Designing a minibinder against the nitrite reductase small subunit NirD

The site on NirD, the small subunit of a nitrite reductase from Actinomycetota, poses a problem of mixed chemistry. A loop with closely spaced acidic and basic side chains lies beside a nonpolar surface of valine, alanine, proline and leucine. A binder has to cover that surface while offering partners to the charges and backbone groups it shields from water. All structures described here, and every gain, loss or lack of change in affinity, are computational estimates rather than measurements.

Target sequence: MTAPGRLGDDAVRFDIEPFDGEVFEGEAIVAAEWVDVCAFDDLEPDRGVAALVGDVPVAVFRCWPDDSLHAVANIDPYTGASVIARGVVGSVGDRPVVASPLGKQRFDLRTGEAVDDGAAVRLPVHAVRVEDGRVLISRVPRPA

Starting binder sequence: MREERKEALREIMATYEDIVFDLYREGKIDADTRFILYDPLNILFEAYVEEFGSEIFVLERRRR

The starting binder has 64 residues, forming two helices and a C-terminal loop. Helix 1 faces the target's charged loop, E44 to R47. Helix 2 lies across the target's V83, V88, A99, P101 and L102, and the binder's loop reaches the target's L52, P57, A81, S82 and R86. Each mutant is made from the best design so far, called the current lead, and compared with it. The starting binder is the first lead.

1. Once E55V is in the sequence, predicted affinity is much lower. The binder's E55 sits in the C-terminal loop and only grazes the target's S82, yet the valine mutant has no reliable bound structure. So faint a contact does not explain so large a loss, and the substitution is dropped.

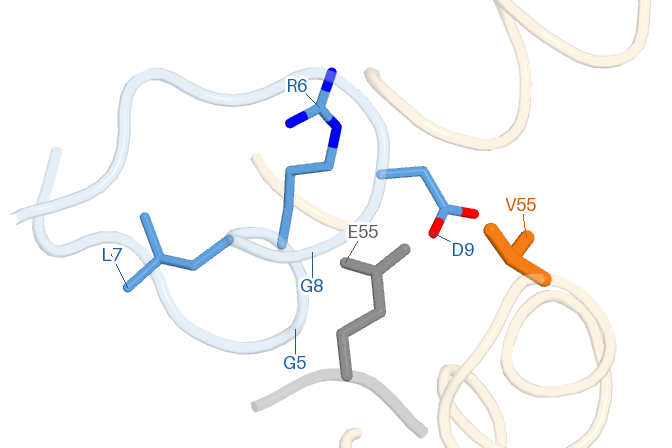
E55V is laid onto the lead's pose near target residues G5 to D9, with the old side chain gray, the new one orange and the target's residues blue. These views use one predicted model apiece and draw its polar contacts as dashes; the text goes by what most predictions agree on, which may be fewer bonds.

2. The E17A variant of the binder is predicted to lose affinity. In the current lead, E17 on helix 1 forms a salt bridge with the target's R47. Alanine has neither the charge nor the reach for that pairing, which probably accounts for the loss. The mutant cannot be placed on the target with confidence, and E17 stays.

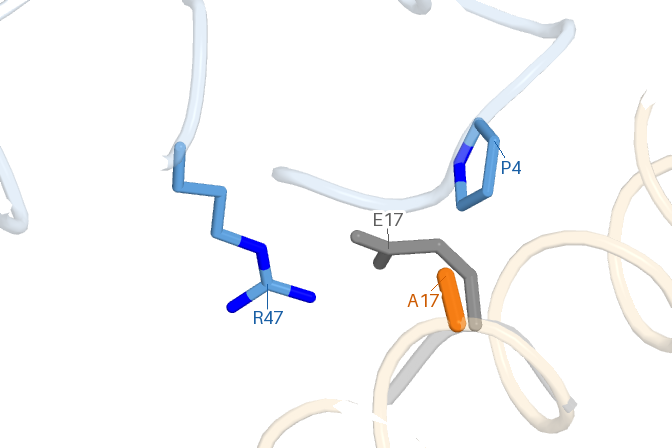
E17A is superimposed on the lead's pose, with the target's P4 and R47.

3. When introduced into this binder, R34Y impairs modelled binding. R34 on helix 2 hydrogen bonds to the backbone of the target's D46 and rests against its V88, so it serves both the polar and the nonpolar part of the site. A rigid tyrosine ring probably cannot do both jobs. The mutant's placement is uncertain, and it is set aside.

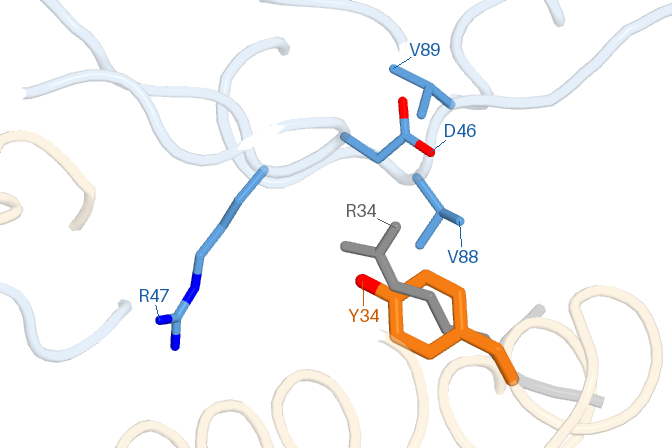
R34Y is laid onto the lead's pose beside the target's D46, R47, V88 and V89.

4. With R25Y in the sequence, affinity is expected to fall. The binder's R25, on helix 1, pairs with the target's E44 in a salt bridge. Tyrosine removes the positive charge next to this acidic stretch, a plausible cause, although no dependable pose shows what the ring does instead. The current lead keeps R25.

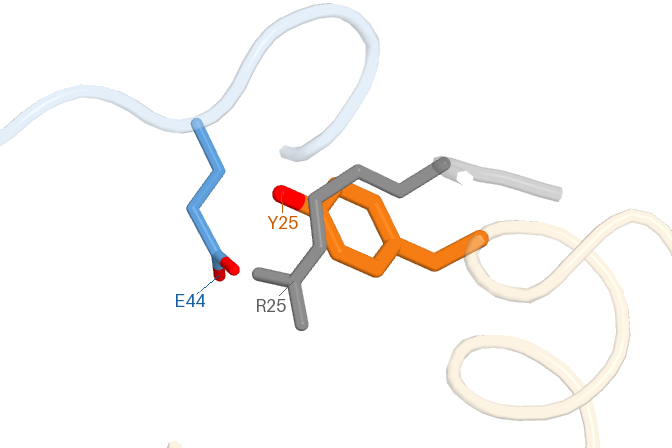
R25Y is shown with the target's E44.

5. The R34L variant loses a great deal of predicted affinity. Leucine could in principle cover the target's V88, but its side chain cannot replace arginine's hydrogen bond to the D46 backbone. No convincing complex emerges, and the mutant is discarded. Taken with R34Y, this suggests that the position needs a long, flexible hydrogen bond donor.

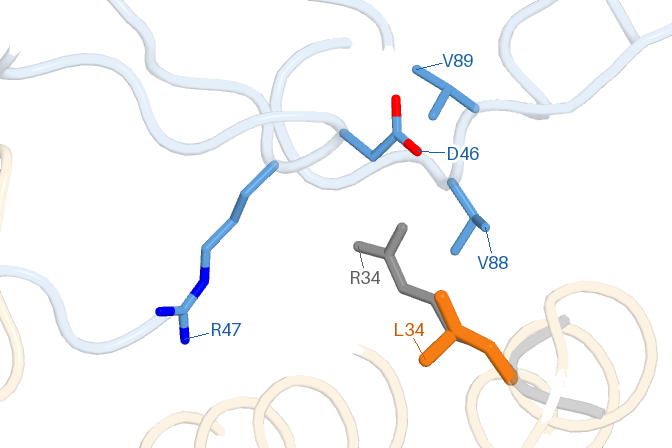
R34L is overlaid on the lead's pose with the target's D46, R47, V88 and V89.

6. In this binder, Y38W is computed to weaken binding. Y38 on helix 2 lies against the target's V88, and the tryptophan mutant has no well-defined pose. Tryptophan offers more nonpolar surface, but its fused rings may be too bulky for the space at this valine. It is not kept.

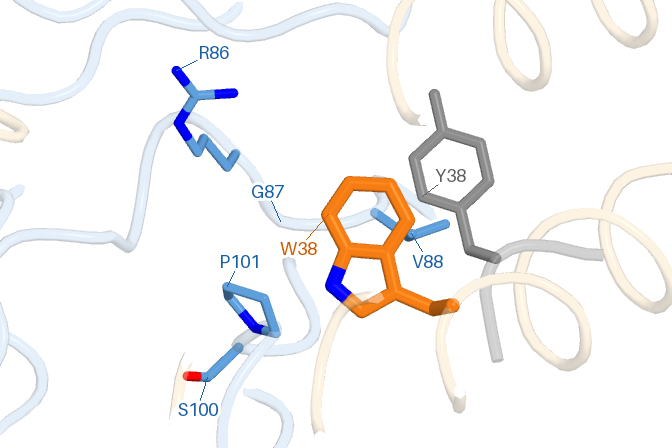
Y38W is shown among the target's R86, G87, V88, S100 and P101.

7. Once E55G is in place, modelled affinity is lower, though the drop is smaller than with valine. Glycine removes the side chain that brushes the target's S82, and the binding mode becomes uncertain. Both replacements remove a negative charge and alter the loop's conformational preferences. Either effect could matter, but the contacts do not settle it. E55 is retained.

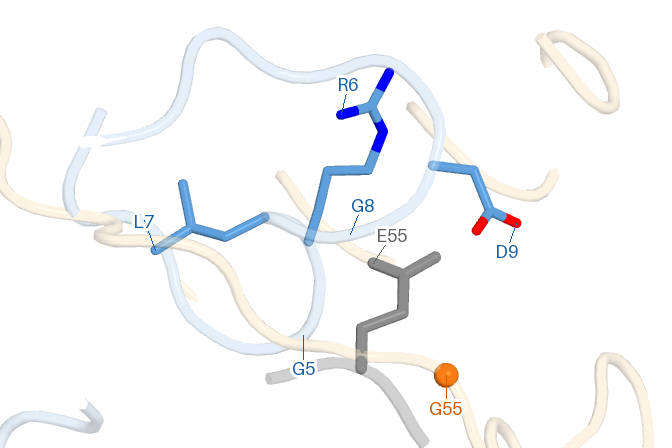
E55G is laid onto the lead's pose near target residues G5 to D9.

8. The E46L/E55S variant is predicted to lose affinity. The binder's E46, on helix 2, leans on the target's L102, while E55 makes its marginal contact with S82. Leucine would seem a natural partner for L102, but the double mutant gives no trustworthy pose. Since other changes at 55 are unfavorable on their own, the loss cannot be pinned on E46L. Neither substitution is carried forward.

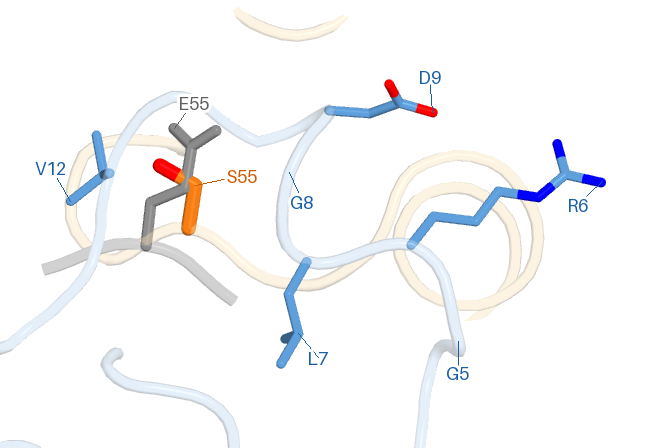
E55S, from the double mutant, is shown with the target's G5 to D9 and V12.

9. When introduced into the current lead, Y24R impairs predicted binding. Y24 on helix 1 both lies against the target's D46 and hydrogen bonds to it. Arginine might be expected to pair with an aspartate, but no reliable complex is found. The shape and hydroxyl position of tyrosine may matter more here than opposite charge, and Y24 stays.

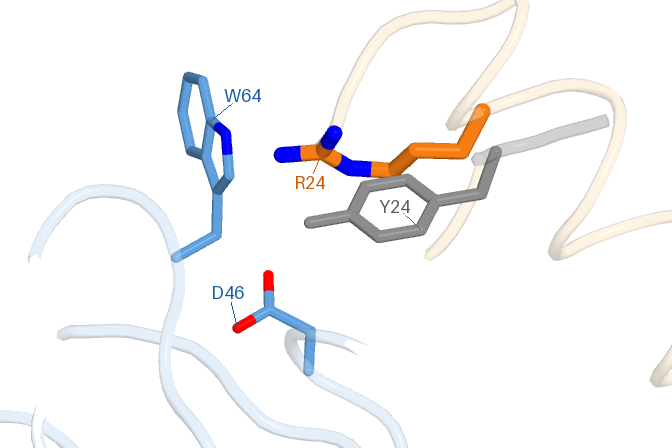
Y24R is shown with the target's D46 and W64.

10. With E17V in the sequence, computed affinity is lower. The binder adopts a different pose, in which V17 touches the target's R86 and the salt bridge from this position to R47 is gone. As with alanine, a small nonpolar side chain appears to be a poor exchange for the carboxylate. The current lead is unchanged.

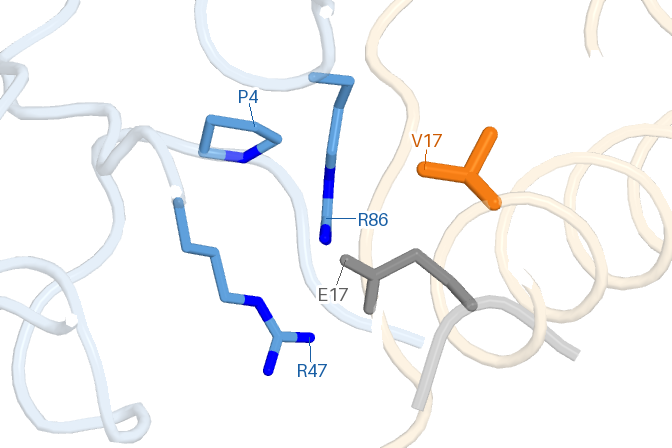
E17V is shown with the target's P4, R47 and R86.

11. The E46D variant is expected to lose affinity. This substitution keeps the binder's negative charge but shortens the side chain that meets the target's L102, and the mutant's position on the target is unresolved. The missing methylene may supply part of that contact, and aspartate is also less favorable in a helix. Glutamate is retained.

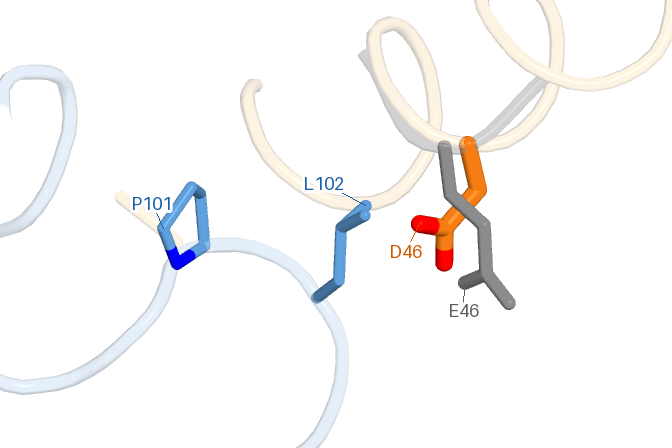
E46D is superimposed on the lead's pose next to the target's P101 and L102.

12. Introducing E3R has essentially no effect on predicted binding. Position 3 lies near the start of helix 1, and neither glutamate nor arginine makes a lasting contact with the target, although the pose moves somewhat. The charge reversal is probably tolerated because it falls outside the interface. It brings no advantage and is not adopted.

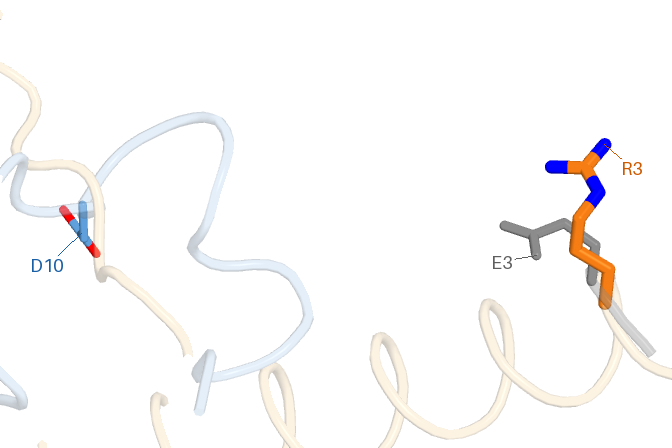
E3R is shown with the target's D10.

13. Once Y24F is in the sequence, affinity is predicted to drop. Phenylalanine keeps the ring that lies against the target's D46 but lacks the hydroxyl that hydrogen bonds to it, and the mutant has no secure pose. Together with Y24R, this suggests that neither a ring nor a donor is enough alone. The current lead keeps tyrosine, which supplies both.

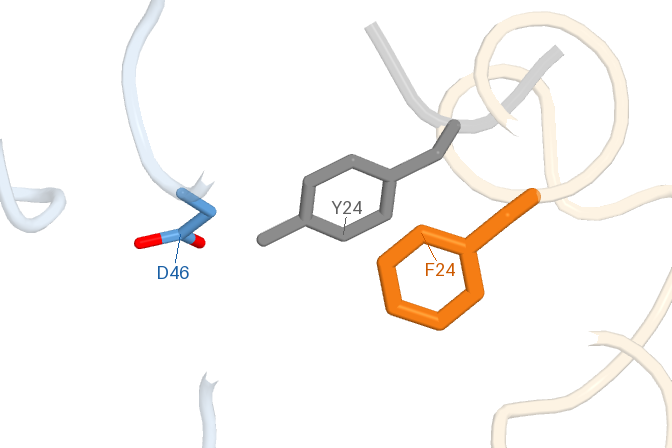
Y24F is shown beside the target's D46.

14. The L59A variant keeps about the same modelled affinity. In the current lead, L59 in the C-terminal loop has no persistent contact with the target. In the mutant the pose shifts, and the backbone of A59 hydrogen bonds to the backbone of the target's A50. The new bond brings no net gain, perhaps because the shift costs something elsewhere, so L59 stays.

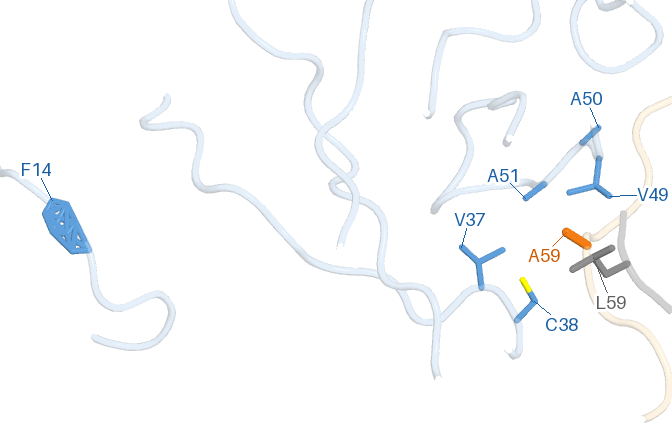
L59A is shown with the target's F14, V37, C38, V49, A50 and A51.

15. Placed in this binder, S54Q impairs computed binding. The loop residue S54 sits against the target's A81 and hydrogen bonds to the backbone of S82. Glutamine is also polar, but is probably too long for such a close approach to the target's main chain. Its pose cannot be established, and serine is kept.

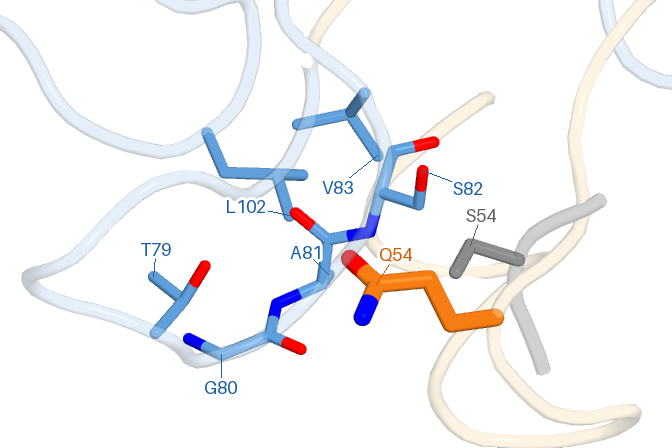
S54Q is laid onto the lead's pose with the target's T79 to V83 and L102.

16. With F21Y in the sequence, predicted affinity is higher. F21 on helix 1 lies against the target's E44 and R47. Tyrosine preserves those contacts and, with a shift in pose, adds a hydrogen bond to the backbone of the target's P45. The gain probably comes from the hydroxyl satisfying a backbone group beside an already well-placed ring. This mutant becomes the current lead.

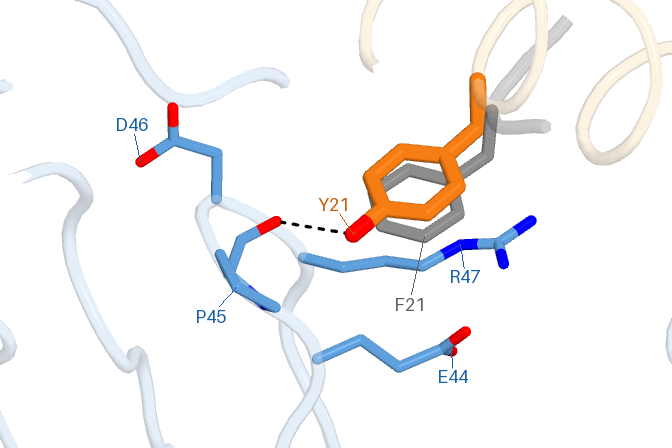
F21Y is shown against the target's E44, P45, D46 and R47.

17. The D18Y/F45L variant, built on F21Y, gains predicted affinity. On helix 1, D18 forms a salt bridge with the target's R47, whereas Y18 lies against both E44 and R47 and hydrogen bonds to each. Tyrosine may suit this spot because its hydroxyl can both donate and accept. On helix 2, L45 keeps the contacts of F45 with the target's V83, P101 and L102 but gives up R86. The pose shifts, and the binder's S54 picks up contact with the target's A81. Neither substitution is tested alone, so the gain belongs to the pair, and both enter the current lead.

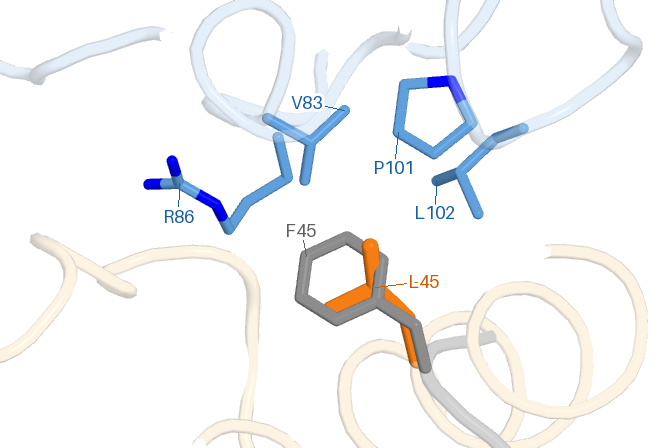
F45L, from the double mutant, is shown with the target's V83, R86, P101 and L102.

18. When introduced into the current lead, E17M severely impairs predicted binding. In this background, E17 forms salt bridges with the target's R47 and R86 and also lies against R86. Methionine has comparable length but no charge, and it yields no credible pose. With alanine and valine also unfavorable, the negative charge appears to be what counts. E17 stays.

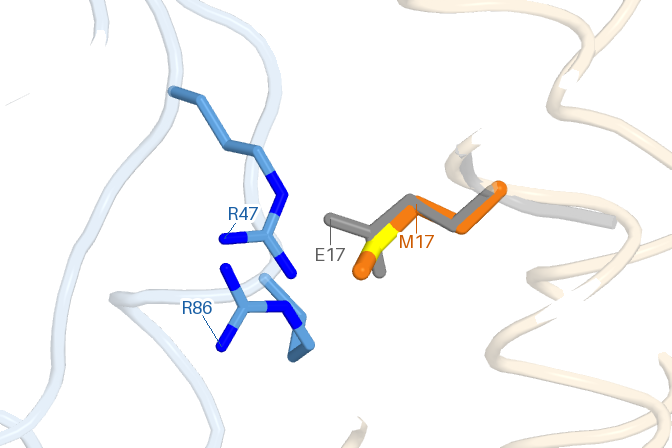
E17M is overlaid on the lead's pose with the target's R47 and R86.

19. Once Y38H is in the sequence, modelled affinity is higher. Histidine keeps the contact that tyrosine makes with the target's V88, and elsewhere the binder's L59 gains a backbone hydrogen bond to the target's R47. Given the result with tryptophan, a smaller ring may let the binder seat better, though the link to L59 is indirect. This mutant becomes the current lead.

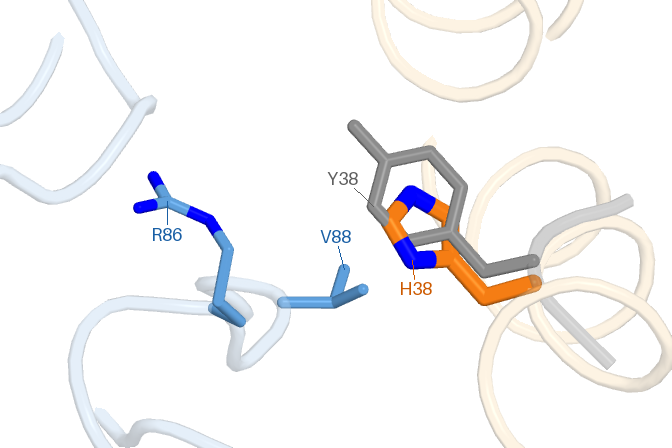
Y38H is shown with the target's R86 and V88.

The best design overall is D18Y/F21Y/Y38H/F45L. It is predicted to bind far better than the starting binder, and its interface is modelled with confidence.

Final binder sequence: MREERKEALREIMATYEYIVYDLYREGKIDADTRFILHDPLNILLEAYVEEFGSEIFVLERRRR

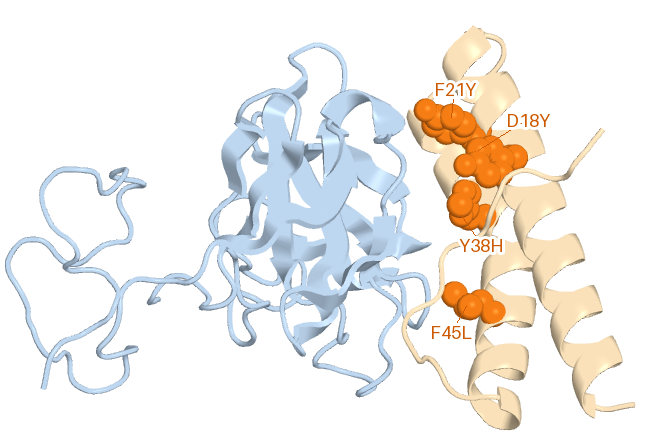
The final complex is shown with the target pale blue, the binder pale orange and the side chains that differ from the start as orange spheres.

At the target's charged loop, the predictions favor a combination of charge pairing and polar aromatic rings. Binder position 17 needs a carboxylate, with glutamate bridging the target's R47 and R86. Tyrosines at 21 and 24 combine surface contact with hydrogen bonds to the target's P45 backbone and D46, respectively. Y18 does the same at E44 and R47, though it is supported only together with L45. Arginine is preferred at 34, where it links the target's D46 backbone to V88. It is also preferred to tyrosine at 25 in the starting binder, although in the final model R25 rests on the target's P45 and W64 while the binder's R61 pairs with E44.

On the nonpolar surface, the predictions favor side chains of moderate size: histidine at 38 against the target's V88, and leucine at 45, alongside Y18, against V83 and P101. Glutamate is preferred to aspartate at 46, next to the target's L102. The final model also places the binder's F35 on V88 and A99, pairs its D39 with K104, and lays residues 56 to 59 along the target's A50, L52, P57 and R86, but most of these positions are untested. In that same loop, serine is favored at 54, and glutamate at 55 is best kept despite its slight contact.

The changes to avoid, according to these predictions, are nonpolar replacements at 17 or 34, loss of the tyrosine at 24, and added bulk at 38 or 54.